The starting design is a 122-residue nanobody set against a LytTR family DNA-binding domain-containing protein from Erythrobacteraceae, or possibly one domain of it. All structures and binding effects here are inferred by computation, not observed in experiments.

Target sequence: MSPVRGDDTVRPKAAKLIYRLRTAIGSDLIALEMEDHYVRAHTVLGSELVLMRMRDAVAELDSLEGEQVHRSWWVARDSVTGVKRDGRNVRLQLEGGLEAPVARARLAELKQAGWL

Starting nanobody: DVQLVESGGGSVQAGGSLRLSCAASGRTSSLGIVAWFRQAPGKEREFVVAIWFDDGSTSYADSVKGRFTISVDNAKDTVYLQMNSLKPEDTAVYYCAAESYYYILLSGIEYWGLGTQVTVSS

Backbone model:
Amino acid sequence: MSPVRGDDTVRPKAAKLIYRLRTAIGSDLIALEMEDHYVRAHTVLGSELVLMRMRDAVAELDSLEGEQVHRSWWVARDSVTGVKRDGRNVRLQLEGGLEAPVARARLAELKQAGWL
Amino acid sequence: DVQLVESGGGSVQAGGSLRLSCAASGRTSSLGIVAWFRQAPGKEREFVVAIWFDDGSTSYADSVKGRFTISVDNAKDTVYLQMNSLKPEDTAVYYCAAESYYYILLSGIEYWGLGTQVTVSS
């Protein structure tokens, strides 16, 4: 086992997490939520726990349209059903009854990208 | 394919130390992550520590920080877990797990050992 693999050409392909989720919870991803040391992958059919760094989760999903809207949340674009605003506290409403907080530092960028 | 074999478990009194080994064989250069999990009787499997091989970063469960240390011996394809200041709540079967990805999907772990028992008596 070697940490000398510093070359991105050996990085696992992004789509493989989606294929592996398919059997239990389908591949219609809503969001990834950080839970302690795990990432919970939410789909319309359920959720699964994955041990991963959030930055790796973003890289795994670069073929999907989505944004890391909070340090603990990545959200698929197509899963957003609404936006709740309470002053500067913004939350995205998602499929399946989920809500994701939007980090205040991300508000300007996400407005420019059409998320808000 | 990769095979993982845990060893180094045993019984120890509280305050003692153990070093677990996870020896890997096969196509070990393809591994992206190795992690230790543990499971006590009647409890869910829980994360202990992980090491990512792209940059050597580590993550420890809060319950073991400062007491446990993960390390790698590339020449022997072995990952070690040094466990110091052991407590009775550390009693569990310890499993090493590995994936060729930079993540571990808990419902379908790619490579997984049979486990080694650690028992800490008060």
């Amino acid at each position: 086992m070697s940490p000398v693999r510093g070359d991105d050409t050996v990085r696992p392909k992004a789509a493989k997490l989606i294929y592996r989720l398919r059997t239990a919870i389908g591949s219609d991803l809503i969001a990834l939520e950080m839970e302690d040391h795990y990432v919970r992958a939410h789909t319309v059919l359920g959720s699964e726990l994955v041990l991963m760094r959030m930055r790796d989760a973003v890289a795994e999903l670069d073929s999907l349209e989505g944004e890391q809207v909070h340090r603990s949340w990545w959200v698929a674009r197509d899963s957003v059903t609404g936006v709740k605003r309470d002053g500067r506290n913004v939350r995205l409403q998602l499929e399946g009854g989920l809500e994701a907080p939007v980090a205040r530092a991300r508000l300007a960028e996400l407005k420019q990208a059409g998320w808000l | 394919d990769v095979q993982l074999v845990e060893s180094g478990g045993g019984s120890v009194q509280a305050g003692g130390s153990l070093r677990l080994s996870c020896a890997a064989s096969g196509r070990t250069s393809s591994l992206g992550i190795v992690a230790w999990f543990r499971q006590a009787p009647g409890k869910e499997r829980e994360f202990v520590v992980a090491i990512w091989f792209d940059d050597g970063s580590t993550s420890y469960a809060d319950s073991v920080k400062g007491r446990f240390t993960i390390s790698v011996d590339n020449a022997k394809d072995t990952v070690y877990l040094q466990m110091n200041s052991l407590k009775p709540e550390d009693t569990a079967v310890y499993y090493c797990a590995a994936e060729s990805y930079y993540y571990i999907l808990l419902s379908g772990i790619e490579y997984w050992g049979l486990g080694t028992q650690v028992t800490v008596s008060s």

Numbering runs sequentially along each chain, not by an antibody scheme. The nanobody's CDR3 lies along a target strand, pairing backbones with Leu49 and Leu51, and reaches Leu17 and Arg20 on a target helix. CDR2 faces target Arg53 and Arg55, framework phenylalanines cover target His37 and Tyr38, and CDR1 touches the target's N-terminus. Each variant edits the nanobody and is compared with the parent, the best design up to that point.

Is the Ile104→Asp variant predicted to bind the target more strongly?

Prediction: No, it appears to bind far more weakly. In the parent, Ile104 of CDR3 packs against target Leu51 and hydrogen-bonds to it, backbone to backbone. With aspartate, no reliable pose emerges. A short, charged side chain probably cannot replace that hydrophobic contact.

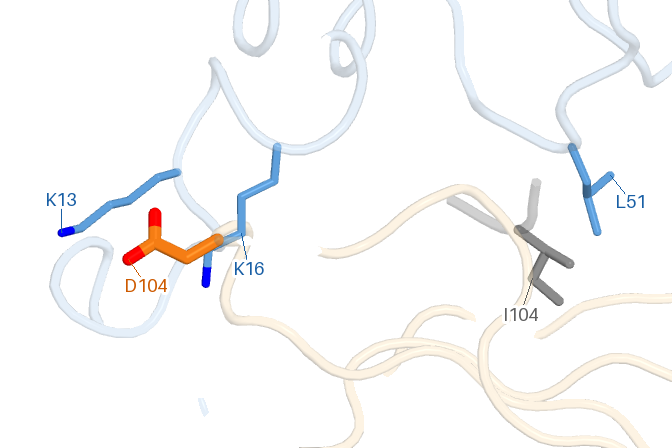
Ile104→Asp on the parent's pose near target Lys13, Lys16 and Leu51, with the old side chain gray, the new one orange and target residues blue. Here and below, any dashes link polar atoms that lie close in one sampled model; a bond that most other predictions lack is treated as absent in the text.

Are Trp52→Arg and Ile104→Leu bad news for modelled binding?

Prediction: Yes, binding suffers badly, and the complex cannot be placed with confidence. Trp52 of CDR2 normally rests on target Met52 and Arg53, where an arginine would meet a like charge. Leucine keeps position 104 hydrophobic but changes its shape against target Leu51. Either edit could be responsible.

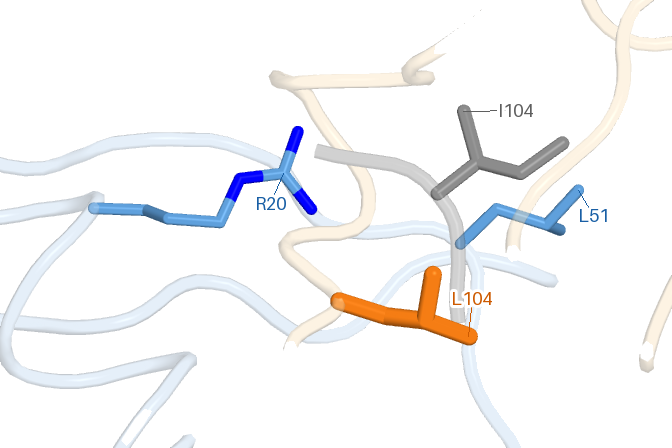
Ile104→Leu on the parent's pose, with target Arg20 and Leu51.

Do Phe53→Glu and Ile104→Gln compromise predicted binding relative to the parent?

Prediction: Yes, severely, again leaving no dependable pose. Both edits make a hydrophobic contact residue polar: Phe53 of CDR2 lies against target Met1 and Pro3 in the parent, and Ile104 against target Leu51. Their effects cannot be separated.

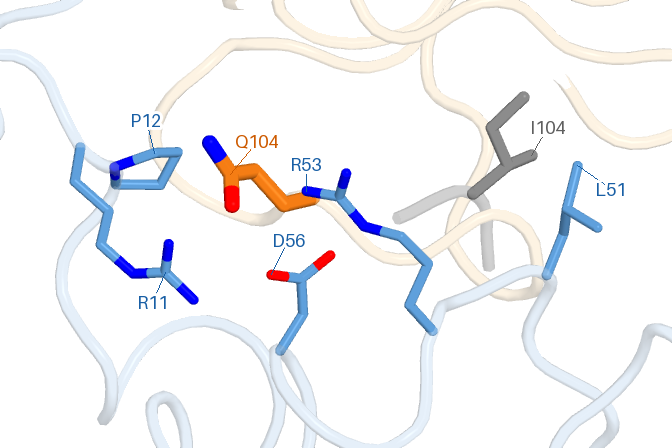
Ile104→Gln on the parent's pose, with target Arg11, Pro12, Leu51, Arg53 and Asp56.

Is the Ser57→Ala variant expected to bind better, worse or the same as the parent?

Prediction: About the same. Ser57 of CDR2 hydrogen-bonds to target Arg53, which alanine only grazes. The backbone bond from binder Leu106 to target Leu49 also drops out. The serine hydroxyl seems dispensable, perhaps because binder Asp54 and Asp55 already engage that arginine. The starting design remains the parent.

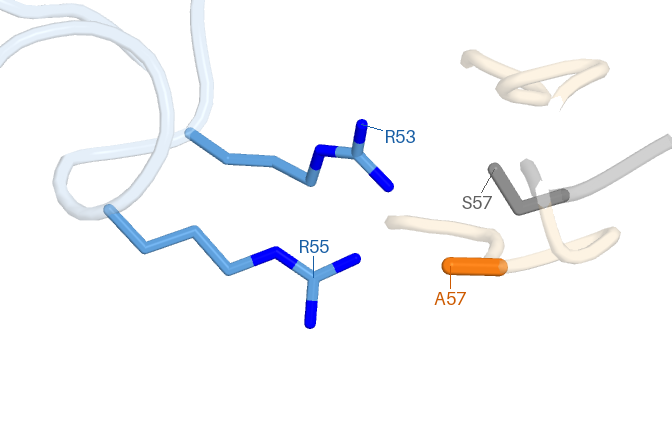
Ser57→Ala beside target Arg53 and Arg55.

Do Leu31→Tyr and Ser57→Glu improve the modelled fit with the target?

Prediction: Yes, binding improves and the pose shifts. Glutamate replaces serine's hydrogen bond with salt bridges to target Arg53 and Arg55. In CDR1, Leu31 had packed on target Met1, whereas the tyrosine finds no lasting contact. Charge pairing is the plausible source of the gain, though it is not tested alone. Both edits carry forward into the new parent.

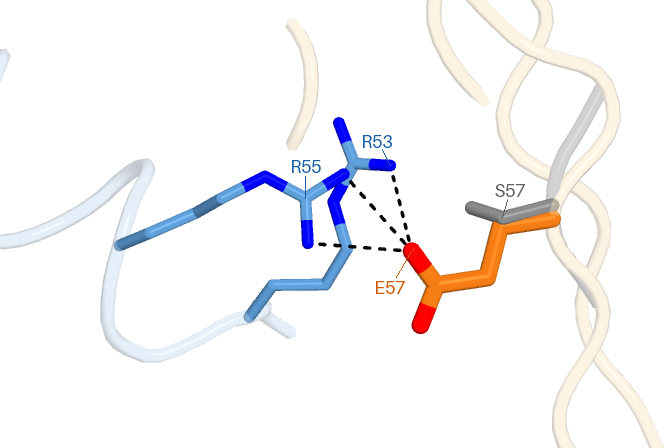
Ser57→Glu with target Arg53 and Arg55, the earlier binder overlaid on the variant's pose.

Is Leu106→Asn expected to undermine what the parent does well?

Prediction: Yes, heavily. Leu106 of CDR3 packs on target Tyr38 and Leu49 and pairs with the latter's backbone. Asparagine merely brushes target Tyr19 and Arg20 in a shifted pose, and binder Tyr103 loses its hold on target Leu17, Arg20 and Val50. The leucine's hydrophobic bulk appears to help seat the whole loop.

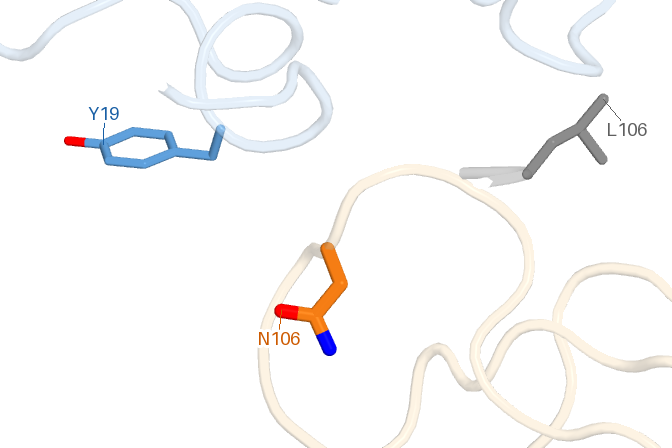
Leu106→Asn with target Tyr19, the parent overlaid on the variant's pose.

Is the Tyr102→Asn variant predicted to bind more strongly?

Prediction: Yes, it appears to. In the current parent, this CDR3 tyrosine only skims target Leu51, Met52, Arg53 and Asp56. Asparagine settles against Asp56 and hydrogen-bonds to it, while binder Tyr101 gains contact with target Ala15. A compact amide seems to suit this acidic spot better than a large ring. This variant becomes the parent.

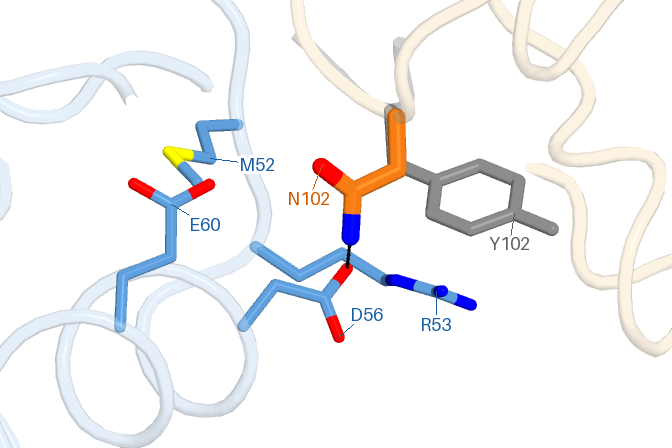
Tyr102→Asn among target Met52, Arg53, Asp56 and Glu60.

Are Tyr31→Leu and Glu99→Asp bad news for computed binding?

Prediction: No, the news is neutral. Neither residue at position 31 holds steady contact. In CDR3, Asp99 forms a salt bridge with target Arg20, which the parent's glutamate hardly reaches. Binder Leu106 gains packing and a backbone bond with target Leu49, but Tyr101 moves from target Ala15 to Lys16, and Tyr103 loses its hydrogen bond to the Ala15 backbone. These changes may cancel, and the parent stays.

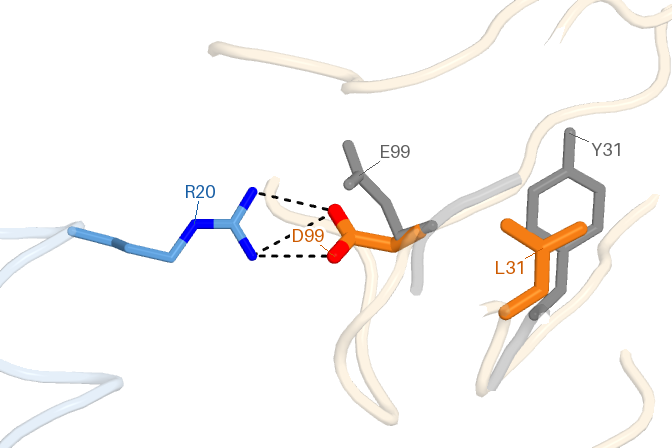
The Glu99→Asp and Tyr31→Leu variant, with target Arg20.

Does Leu105→Ile compromise predicted binding?

Prediction: No, it roughly matches the parent. Leu105 of CDR3 packs on target Arg20 and Glu48, and isoleucine adds target Val50. Binder Leu106 gains its backbone bond to target Leu49, while Tyr101 and Tyr103 let go of target Ala15. This looks like an even trade, and the edit is not kept.

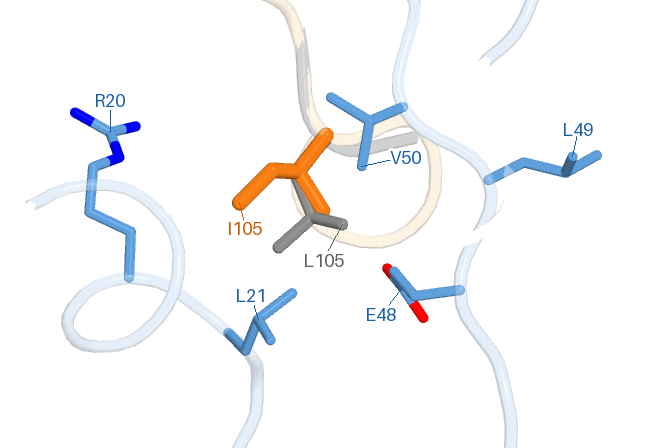
Leu105→Ile with target Arg20, Leu21, Glu48, Leu49 and Val50.

Is the Trp52→Asp variant expected to bind better, worse or the same?

Prediction: Far worse, with no trustworthy pose. Aspartate might seem a natural partner for target Arg53, but it removes the broad ring that lies against that arginine and target Met52. Since the earlier variant with arginine here also lost its pose, position 52 probably needs packing surface more than charge.

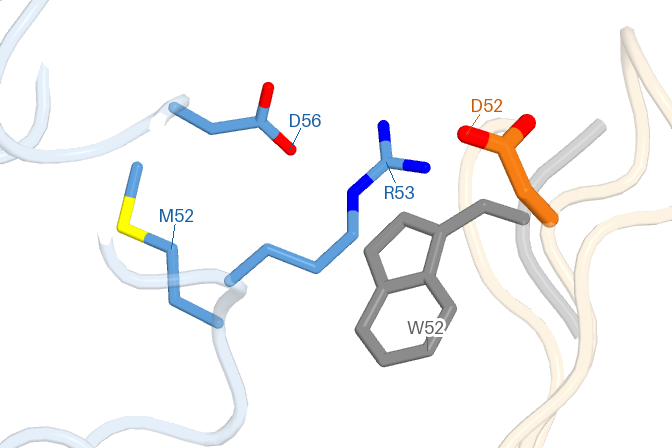
Trp52→Asp on the parent's pose, with target Met52, Arg53 and Asp56.

Do Ser59→Gly and Tyr111→Pro improve the modelled fit?

Prediction: No, binding is essentially unchanged. Glycine gives up the hydrogen bond from Ser59 of CDR2 to target His37, and position 111 of CDR3 has no stable contact as either residue. Binder Leu106 gains packing and a backbone bond with target Leu49, which may offset the loss. Neither edit is retained.

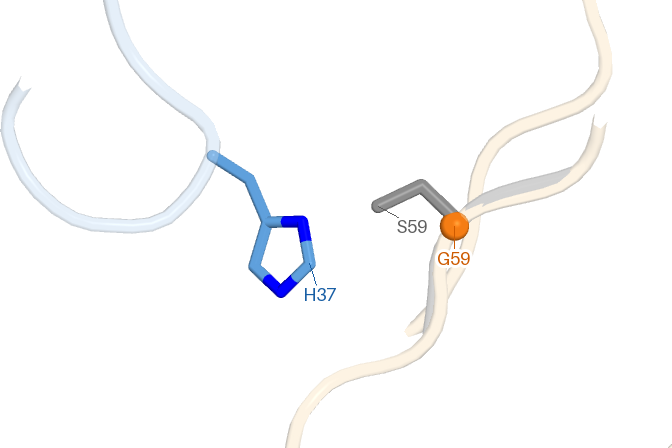
Ser59→Gly beside target His37.

Is Tyr103→Glu expected to undermine the parent's hold on the target?

Prediction: Yes, it weakens it. Tyr103 of CDR3 packs on target Leu17, Arg20, Val50 and Met52 and hydrogen-bonds to the target Ala15 backbone. Glutamate gains a salt bridge with Arg20, but loses Leu17 and Ala15 and sits near the like charge of target Glu60. The ion pair apparently cannot repay the loss of a ring in this largely hydrophobic site.

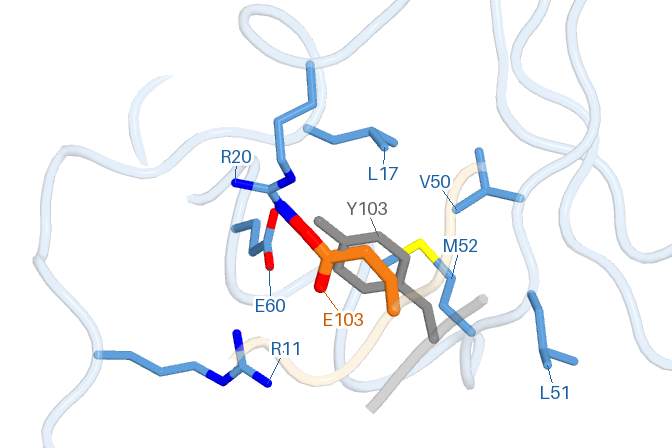
Tyr103→Glu with target Arg11, Leu17, Arg20, Val50, Leu51, Met52 and Glu60.

Is the variant with Ile104→Tyr and Tyr111→Trp predicted to bind more strongly?

Prediction: No, far more weakly. Tyr104 keeps neither the packing nor the backbone bond with target Leu51, and position 111 still makes no lasting contact. The pose shifts, letting binder Glu99 pair with target Arg20 but separating Phe37 from target Tyr38, Tyr101 from target Ala15 and Asn102 from target Asp56. An oversized residue at 104 is the likelier cause, though the edits come together.

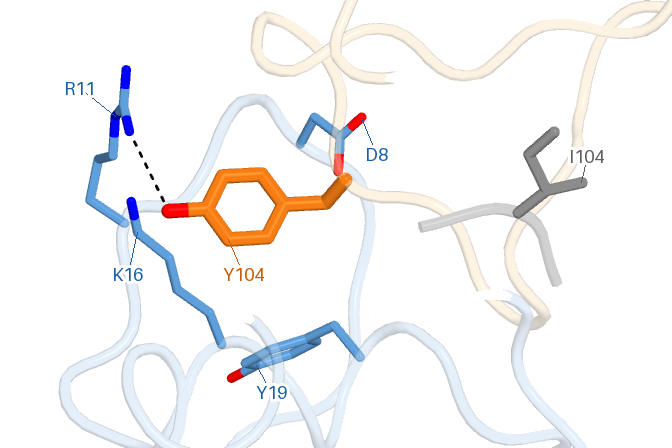
Ile104→Tyr with target Asp8, Arg11, Lys16 and Tyr19, the parent overlaid on the variant's pose.

Are Glu99→Asp and Leu105→Ile bad news for computed binding?

Prediction: No, the news is good: binding strengthens. In a shifted pose, Asp99 forms the salt bridge to target Arg20 that glutamate was missing. Ile105 stays on Arg20 and exchanges target Glu48 for the hydrophobic Leu21 and Val50. Binder Tyr101 picks up target Lys16, while it and Tyr103 release target Ala15. Each edit appeared earlier in a neutral variant, so the benefit may depend on combining them around Arg20. Both pass into the new parent.

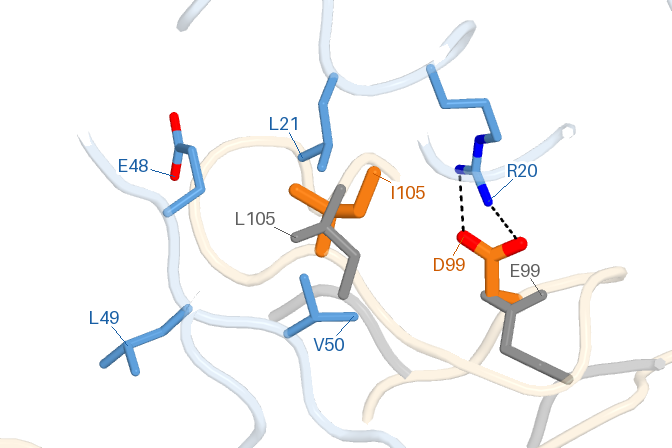
Leu105→Ile and Glu99→Asp with target Arg20, Leu21, Glu48, Leu49 and Val50.

Does Ser30→Gln compromise predicted binding?

Prediction: No, it matches the parent, which stays. Ser30 of CDR1 has no persistent target contact, and the longer glutamine finds none either.

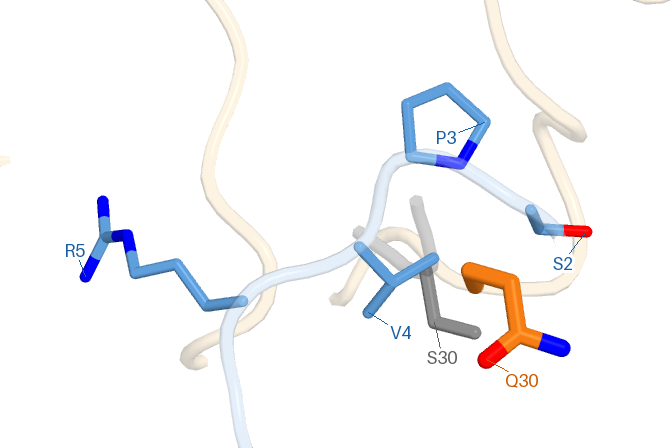
Ser30→Gln with target Ser2, Pro3, Val4 and Arg5.

Is the Ser30→Ala variant expected to bind better, worse or the same?

Prediction: About the same, and it is not kept. Alanine removes a hydroxyl that has no steady partner on the target, and makes no stable contact of its own.

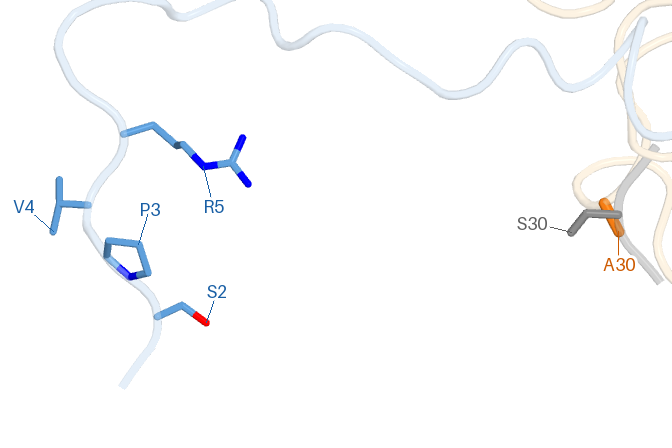
Ser30→Ala with target Ser2, Pro3, Val4 and Arg5.

Does Ser30→Thr improve the modelled fit?

Prediction: No, binding is much the same, and serine stays. Threonine's extra methyl group brings no lasting contact, suggesting that this position lies outside the working interface.

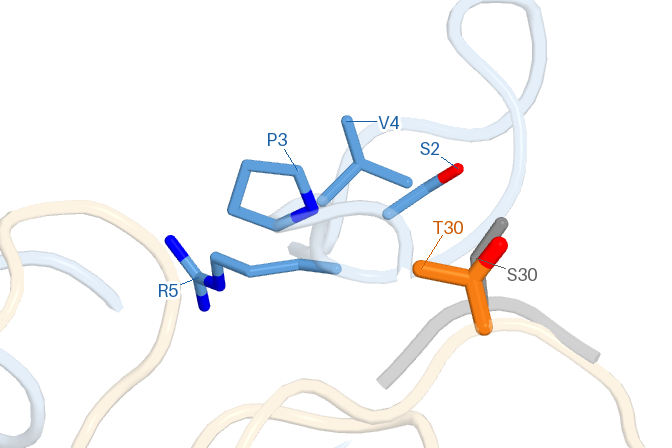
Ser30→Thr with target Ser2, Pro3, Val4 and Arg5.

Is Tyr101→Leu expected to undermine the parent's binding?

Prediction: No, it keeps pace, though it does not displace the parent. Leucine packs on target Lys16 and Arg20 just as this CDR3 tyrosine does. Nonpolar bulk against those long side chains seems sufficient, without a ring or hydroxyl.

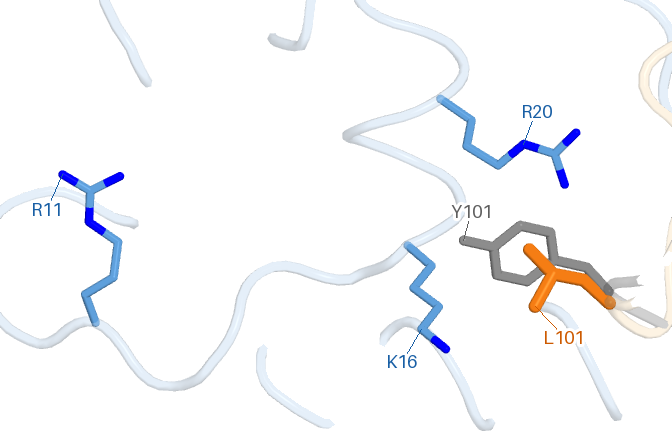
Tyr101→Leu with target Arg11, Lys16 and Arg20.

The best design overall carries Leu31→Tyr, Ser57→Glu, Glu99→Asp, Tyr102→Asn and Leu105→Ile. It is predicted to bind far better than the start, with a confidently modelled interface.

Final nanobody: DVQLVESGGGSVQAGGSLRLSCAASGRTSSYGIVAWFRQAPGKEREFVVAIWFDDGETSYADSVKGRFTISVDNAKDTVYLQMNSLKPEDTAVYYCAADSYNYIILSGIEYWGLGTQVTVSS

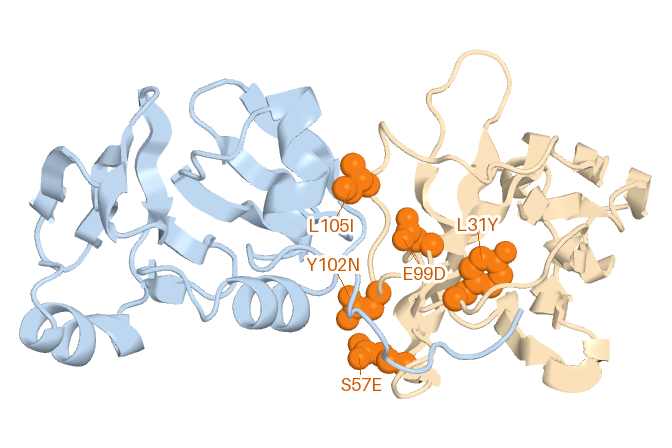
The final complex, with the target pale blue, the binder pale orange and side chains that differ from the start as orange spheres.

For this target, the predictions favor a hydrophobic CDR3 paired with the strand at target Leu49 to Leu51. That means binder Ile104 on target Leu51, Leu106 on target Tyr38, and an aromatic Tyr103 across target Leu17, Arg20, Val50 and Met52. In CDR2, they favor keeping the broad ring of Trp52 against target Arg53. Framework Phe37 and Phe47 also pack on target Tyr38, though neither is edited.

Around this core, they favor matched polar partners: acids at binder positions 54, 55 and 57 for target Arg53 and Arg55, a small amide at 102 for target Asp56, and Asp99 together with Ile105 at target Arg20. Position 101 accepts tyrosine or leucine, and position 30 tolerates every substitution tried.

The main thing to avoid is trading packing for charge or polarity at binder positions 52, 103, 104 and 106, even when a salt bridge is on offer. Isoleucine is the safest choice at 104, since every variant that replaces it is predicted to bind far worse, although only aspartate is tested alone.